Target, a cupredoxin domain-containing protein from Cohnella: MAARKWGLTAAVWTMAAALLLAGCGGGEDRKANAPADDSAPSASSAAASDVKAVTIKASNFKFDQPEIRAAKGQTIELTLENEQGNHTLKIDGYEQTVKAGKTISFTADQAGEFEFYCDLMCGTGHADMVGKLIVE

Starting antibody Fv: VH: QVQLQQSGAELARPGASVKLSCKASGYTFKHQGINWVKQRTGQGLEWIGEINVHRGITYYNEKFKGKATLTADKSSSTAYMQLSSLTSEDSAVYFCTRGWVIDKDKNKVIWYWGQGTLVTVSA VL: QAVVTQESALTTSPGETVTLTCRSSTGAVTTNNQPNWVQEKPDHLFTGLIGGTSNREPGVPARFSGSLIGDKAALTITGAQTEDEAIYFCALFINEQFVFGGGTKLTVL

The site centered on the target loop from D119 to M129, flanked by strand residues E115, Y117, C118 and V130 and by neighboring loops bearing N60, F61, K62, Q84 and D92. Residues were numbered sequentially along each chain, not by an antibody scheme. All structures and outcomes described here were computational predictions, and none was measured experimentally.

The first candidate carried light-chain P58L, at a CDR-L2 proline with no stable contact to the target. Predicted binding was essentially unchanged, and the starting design remained the parent sequence. Although the pose shifted, leucine also found no partner, suggesting that this position contributed little directly.

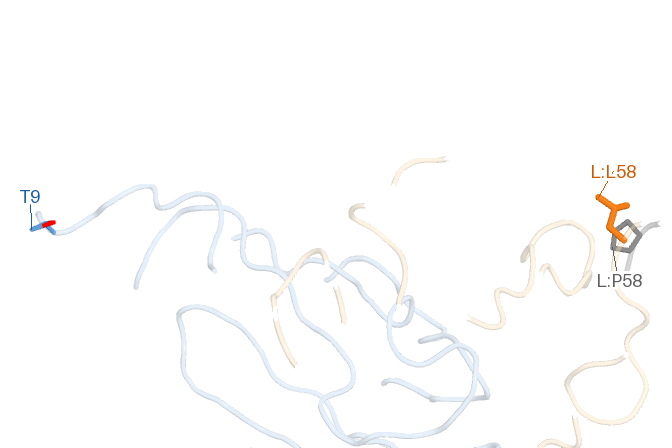
Light-chain P58L with target T9; in all close-ups the old side chain is gray, the new one orange and target residues blue. Each close-up shows one of several predicted models, with close polar atoms joined by dashes; the text follows the consensus of the predictions, so the two can differ.

Heavy-chain Q32G removed a CDR-H1 side chain that had grazed target A127 and D128. The effect was predicted to be neutral, and the mutation was not kept. The glycine backbone hydrogen-bonded to target D128 and the pose moved. Heavy-chain V101, D105 and V109 gained contacts with target D128, K62 and F61, respectively, while heavy-chain W100 left target T124, so the changes may have offset one another.

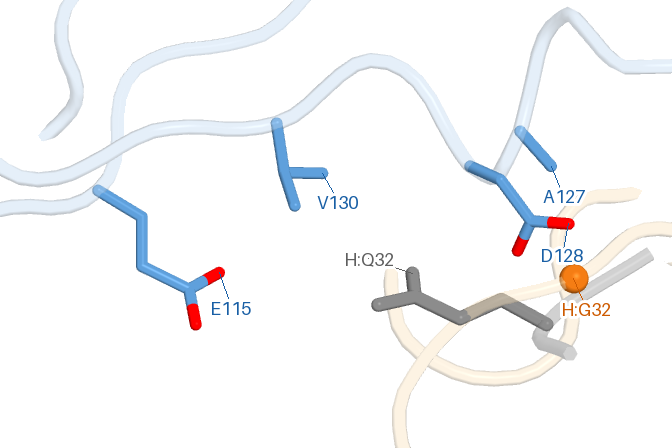
Heavy-chain Q32G with target E115, A127, D128 and V130.

Light-chain T31D placed an acid at a CDR-L1 position that had no consistent target contact. This candidate was predicted to bind more tightly and became the parent sequence. The aspartate made no contact either, but in a shifted pose heavy-chain V101 packed against target G125 and D128, heavy-chain D105 formed a salt bridge with target K62, and heavy-chain W100 left target T124. The benefit was presumably indirect; similar contacts had appeared in the preceding candidate without one, so they did not fully explain it.

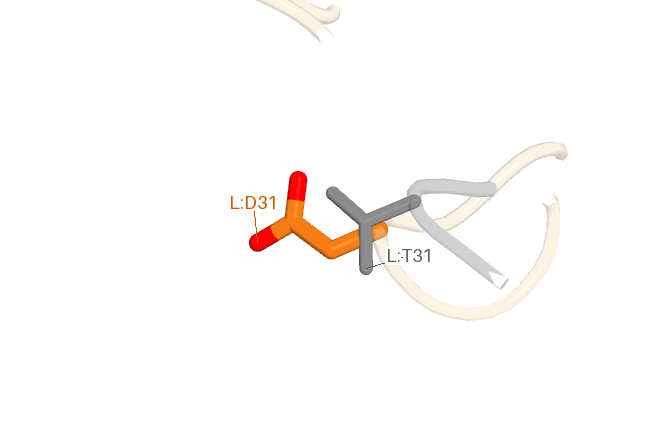
Light-chain T31D, with no target residue close enough to be drawn.

In CDR-H3, heavy-chain G99F replaced a glycine lying at the edge of contact with target T124 and D128. The result was a predicted gain, and the mutation joined the parent sequence. The ring packed against target T124, probably filling space that glycine had left empty. Light-chain N32 also gained a hydrogen bond to target Q84, while heavy-chain V101, K104 and N107 lost contacts with target G125, K62 and N60, respectively.

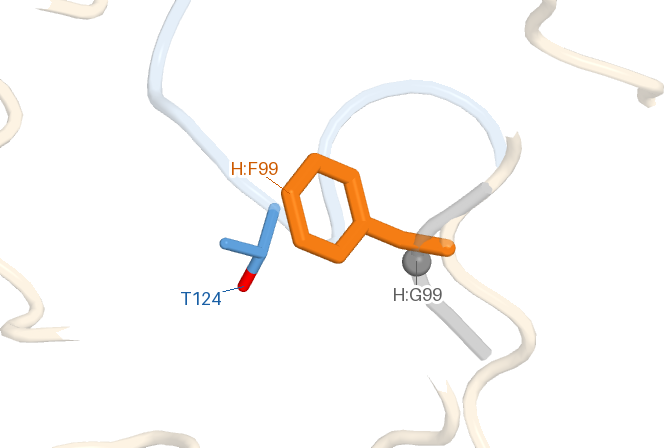
Heavy-chain G99F with target T124.

The next candidate combined heavy-chain E50D and D105Y with light-chain N32D. The original residues had, in that order, packed against target M121, paired with target K62 and hydrogen-bonded to target Q84. Together the mutations were predicted to impair binding, and they were discarded. The shorter heavy-chain D50 scarcely reached the methionine, heavy-chain Y105 lay against the lysine without a charge to complement it, and light-chain D32 lost the hydrogen bond. Any of these changes could have contributed.

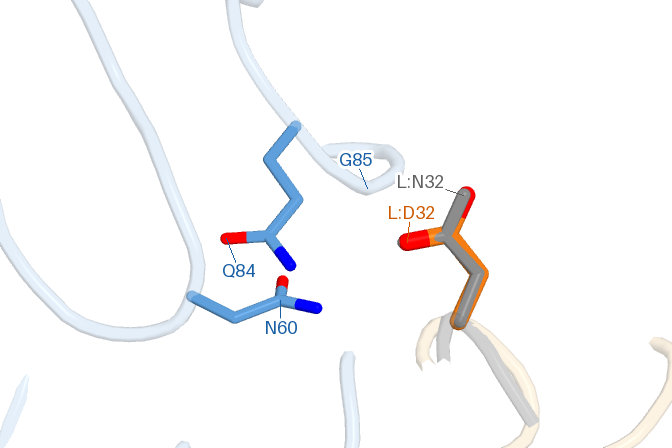
Light-chain N32D with target N60, Q84 and G85, the old binder superposed on the new pose.

Heavy-chain N52S and I57P were tested with light-chain F98L. The asparagine had brushed target A127, the isoleucine had rested on target Y117, and the CDR-L3 phenylalanine had covered target M121, G123 and T124. A large predicted loss followed, and the parent sequence stood. Serine and proline kept comparable contacts, but leucine no longer engaged the loop, and hydrogen bonds from heavy-chain H31 to target E115 and light-chain N32 to target Q84 disappeared. Losing the aromatic ring was a plausible cause, although proline could also have strained CDR-H2.

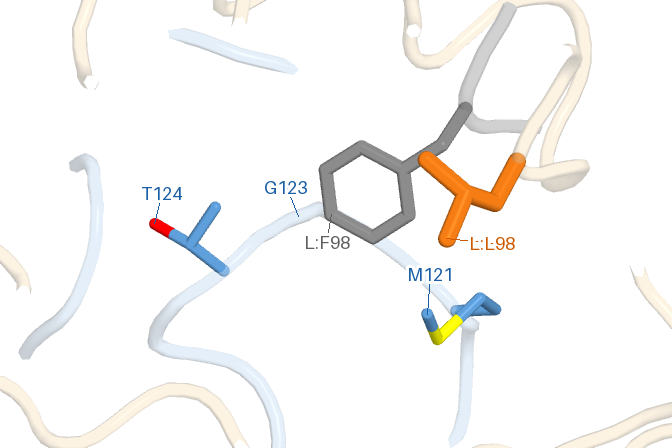
Light-chain F98L with target M121, G123 and T124.

Heavy-chain D103N neutralized a CDR-H3 residue that made no persistent target contact. Predicted binding stayed about the same, and the mutation was set aside. Asparagine likewise remained clear of the target, so the charge here appeared to matter little.

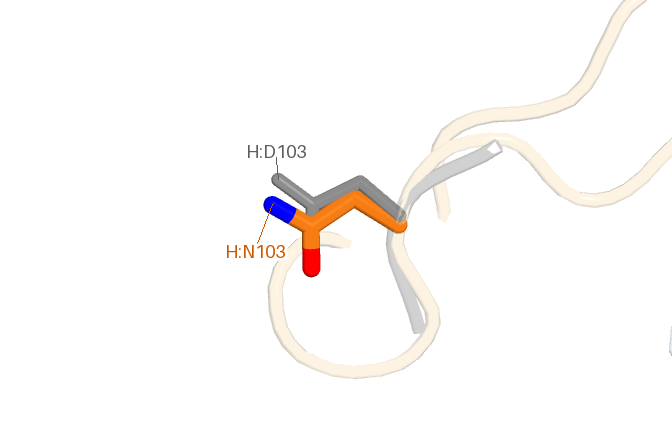
Heavy-chain D103N, with no target residue within drawing range.

Light-chain E96Q altered a CDR-L3 glutamate that packed against target L120. No appreciable change was predicted, and the parent sequence was retained. Glutamine made the same contact, consistent with packing that relied on the shared shape of the two side chains rather than on charge.

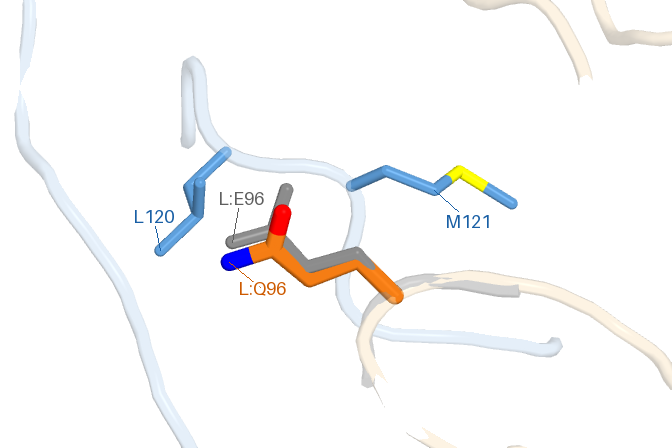
Light-chain E96Q with target L120 and M121.

Heavy-chain E50R reversed the charge of the CDR-H2 residue lying against target M121. The candidate was predicted to bind much more weakly and was dropped. Arginine still touched the methionine and added a hydrogen bond to the target G123 backbone, while light-chain N32 lost its bond to target Q84. These contacts did not readily explain so large an effect; a longer, positive side chain may have been poorly accommodated beside the central loop.

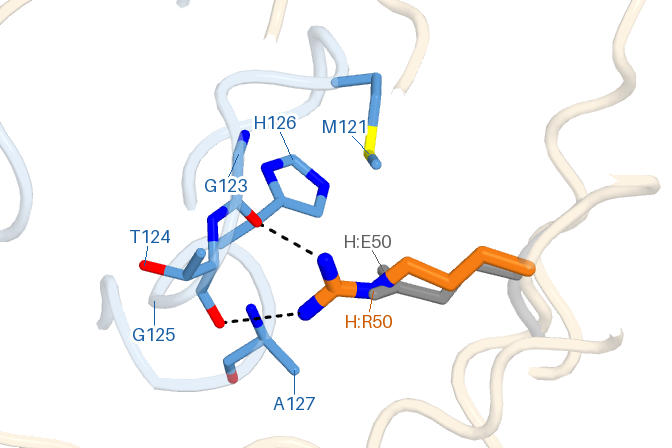
Heavy-chain E50R with target M121 and G123 through A127.

Another candidate brought together heavy-chain E50L, H54E and D105I, at positions that had respectively packed on target M121, skirted target E115 and formed the salt bridge to target K62. The set gave a predicted loss and was not adopted. Leucine preserved the methionine contact, which heavy-chain W47 joined. However, the new glutamate sat near the like charge of target E115, and isoleucine lost contact with the target. Repulsion and the missing salt bridge were reasonable explanations, though neither was tested alone.

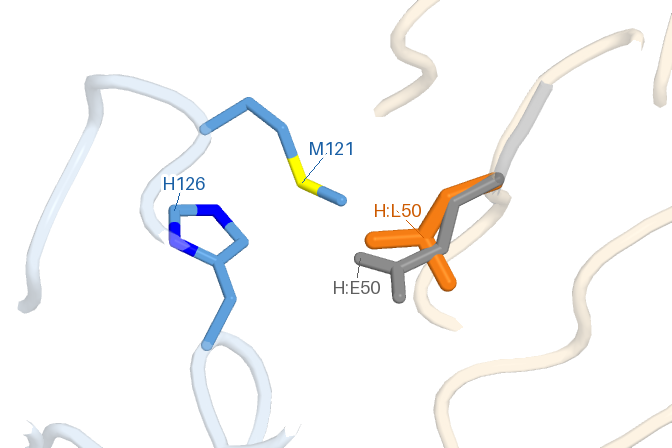
Heavy-chain E50L with target M121 and H126.

Heavy-chain V101L lengthened a CDR-H3 side chain that rested against target D128. The candidate was predicted to bind about as well as the parent sequence, which was kept. Leucine retained that contact and reached target F61, as did heavy-chain N107, but this extra packing apparently added little.

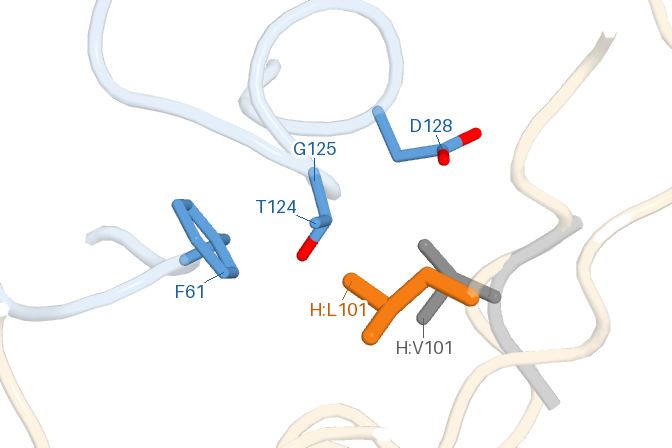
Heavy-chain V101L with target F61, T124, G125 and D128.

Heavy-chain R55K changed a CDR-H2 arginine that formed salt bridges with target D92 and E115 and packed against target Y117. The exchange made little predicted difference and was not carried forward. Lysine reproduced all these interactions, suggesting that either long, positive side chain suited this acidic patch.

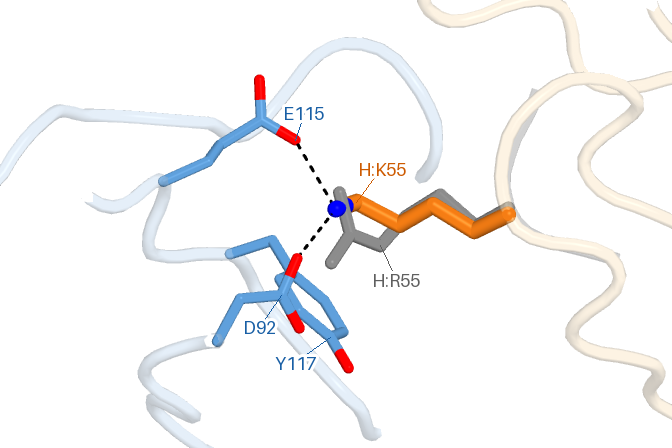
Heavy-chain R55K with target D92, E115 and Y117.

Heavy-chain I57V and W100D were then combined with light-chain E96Q. The isoleucine had contacted target Y117 and the glutamate target L120, whereas the tryptophan no longer had a stable partner. The combination was predicted to improve binding, and all three mutations entered the parent sequence. Valine and glutamine kept the existing contacts, and aspartate made none. Elsewhere, heavy-chain W47 packed on target M121, heavy-chain Y59 packed on target D119, and heavy-chain K104 formed a salt bridge with target D128, which heavy-chain V101 left. The earlier neutrality of the light-chain mutation hinted at an indirect heavy-chain effect, but no single mutation could be credited.

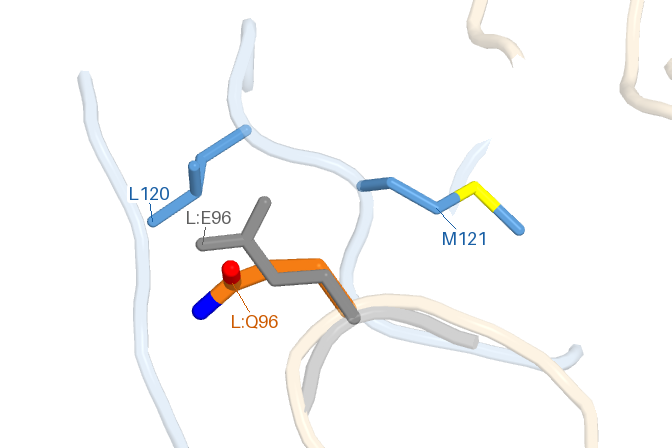
Light-chain E96Q in the combined candidate, with target L120 and M121.

The following candidate carried heavy-chain V57I and D100R with light-chain F98Y. The valine had touched target Y117, the aspartate had no steady partner, and the phenylalanine had spanned target M121, G123 and T124. Weaker binding was predicted, so the parent sequence was unchanged. Isoleucine kept its contact, arginine made none, and tyrosine added hydrogen bonds to the backbone of target G123 and T124. Meanwhile, heavy-chain W47 and Y59 lost hold of target M121 and D119, respectively. Those losses may have outweighed the new bonds, but their source could not be isolated.

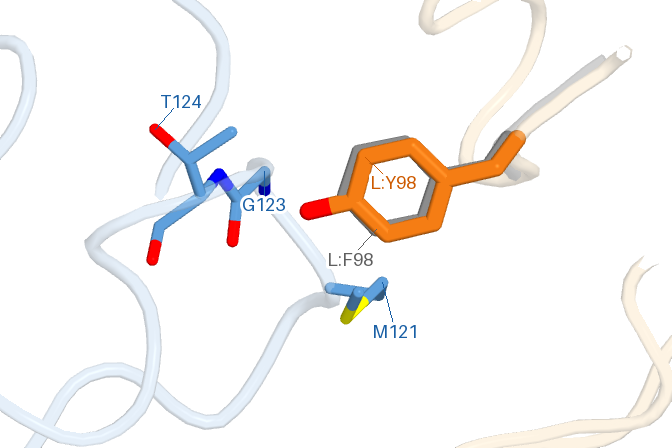
Light-chain F98Y with target M121, G123 and T124.

Heavy-chain Y59L replaced a CDR-H2 tyrosine that hydrogen-bonded to target D119 and H126 and packed against both, as well as target M121. This was predicted to impair binding and was not retained. Leucine still touched target M121 and H126 but lost target D119 and both hydrogen bonds, suggesting that hydrophobic packing alone could not substitute for a ring bearing a hydroxyl group.

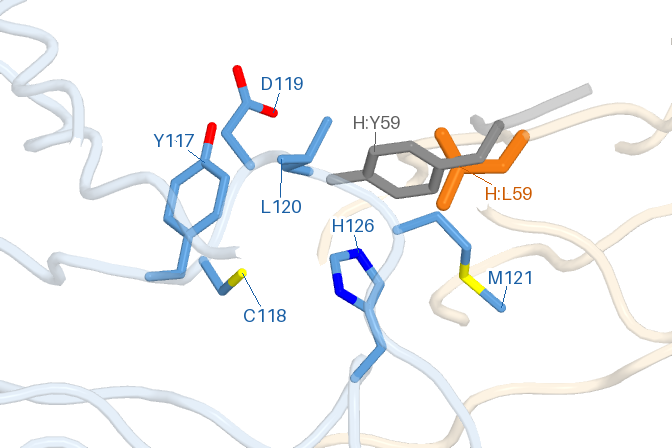
Heavy-chain Y59L with target Y117 through M121 and H126.

Heavy-chain V109Y enlarged a CDR-H3 residue in marginal contact with target T124. Predicted binding was comparable, and the parent sequence stayed in place. Tyrosine packed against the threonine, perhaps redundantly, since heavy-chain F99 and light-chain F98 already did so.

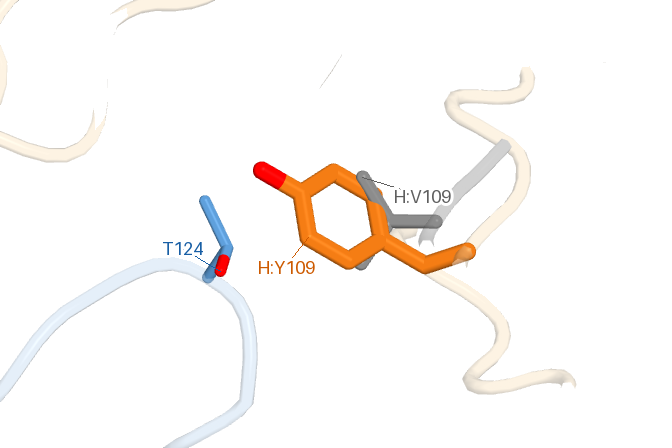
Heavy-chain V109Y with target T124.

Heavy-chain F99V exchanged the CDR-H3 ring on target T124 for a small, branched side chain. The outcome was a predicted loss, and phenylalanine was kept. Valine still reached the threonine, but the pose shifted. Since glycine had also fared worse, the larger ring probably filled this space better and steadied the pose.

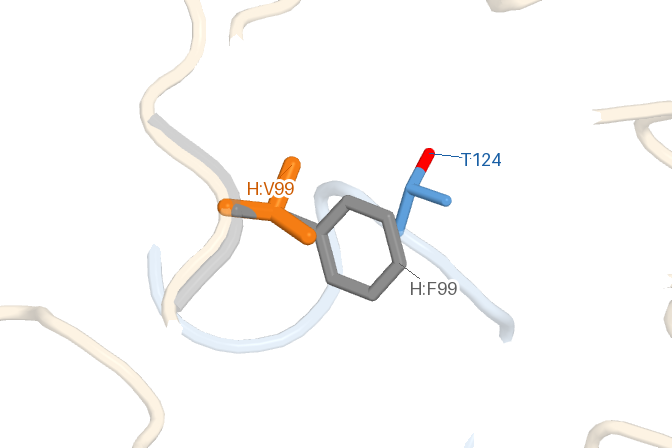
Heavy-chain F99V with target T124.

The best design carried heavy-chain I57V, G99F and W100D and light-chain T31D and E96Q. Its interface was modelled with confidence, and it was predicted to bind much more tightly than the starting design.

Final sequence: VH: QVQLQQSGAELARPGASVKLSCKASGYTFKHQGINWVKQRTGQGLEWIGEINVHRGVTYYNEKFKGKATLTADKSSSTAYMQLSSLTSEDSAVYFCTRFDVIDKDKNKVIWYWGQGTLVTVSA VL: QAVVTQESALTTSPGETVTLTCRSSTGAVTDNNQPNWVQEKPDHLFTGLIGGTSNREPGVPARFSGSLIGDKAALTITGAQTEDEAIYFCALFINQQFVFGGGTKLTVL

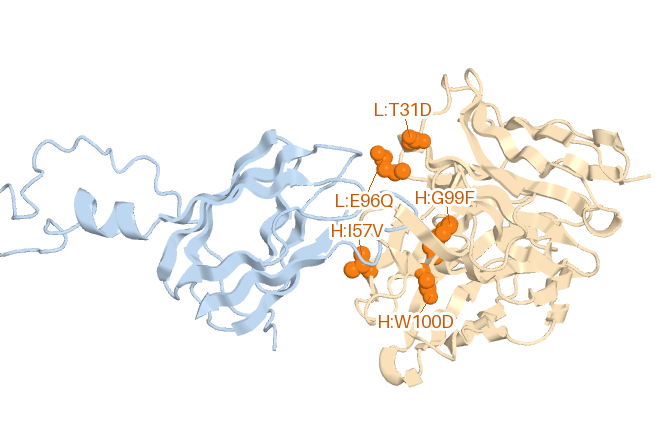
The whole final complex, with the target pale blue, the binder pale orange and side chains that differ from the start as orange spheres.

Overall, the predictions favored aromatic side chains around the central target loop: phenylalanine at heavy-chain 99 against T124, and tyrosine at heavy-chain 59 bonding to D119 and H126. Light-chain F93 and F98 covered target M121 through T124, with light-chain Q34 bonding to the loop backbone and heavy-chain W47 and E50 adjoining the methionine. Around this core, the favored design offered complementary partners: a positive residue at heavy-chain 55 for target D92 and E115, heavy-chain K30 and K104 for target E115 and D128, heavy-chain D105 for target K62, and light-chain N32 for target Q84. It also held aspartates at light-chain 31 and heavy-chain 100, although neither had a steady target contact.

The predictions most clearly disfavored arginine at heavy-chain 50 and small aliphatic replacements for the rings at heavy-chain 59 and 99. Evidence from combined mutations argued more tentatively against replacing light-chain F98, removing the acid at heavy-chain 105 or placing an acid beside target E115. Extra packing from heavy-chain 101 or 109 brought no predicted gain, and new hydrogen bonds did not by themselves ensure one.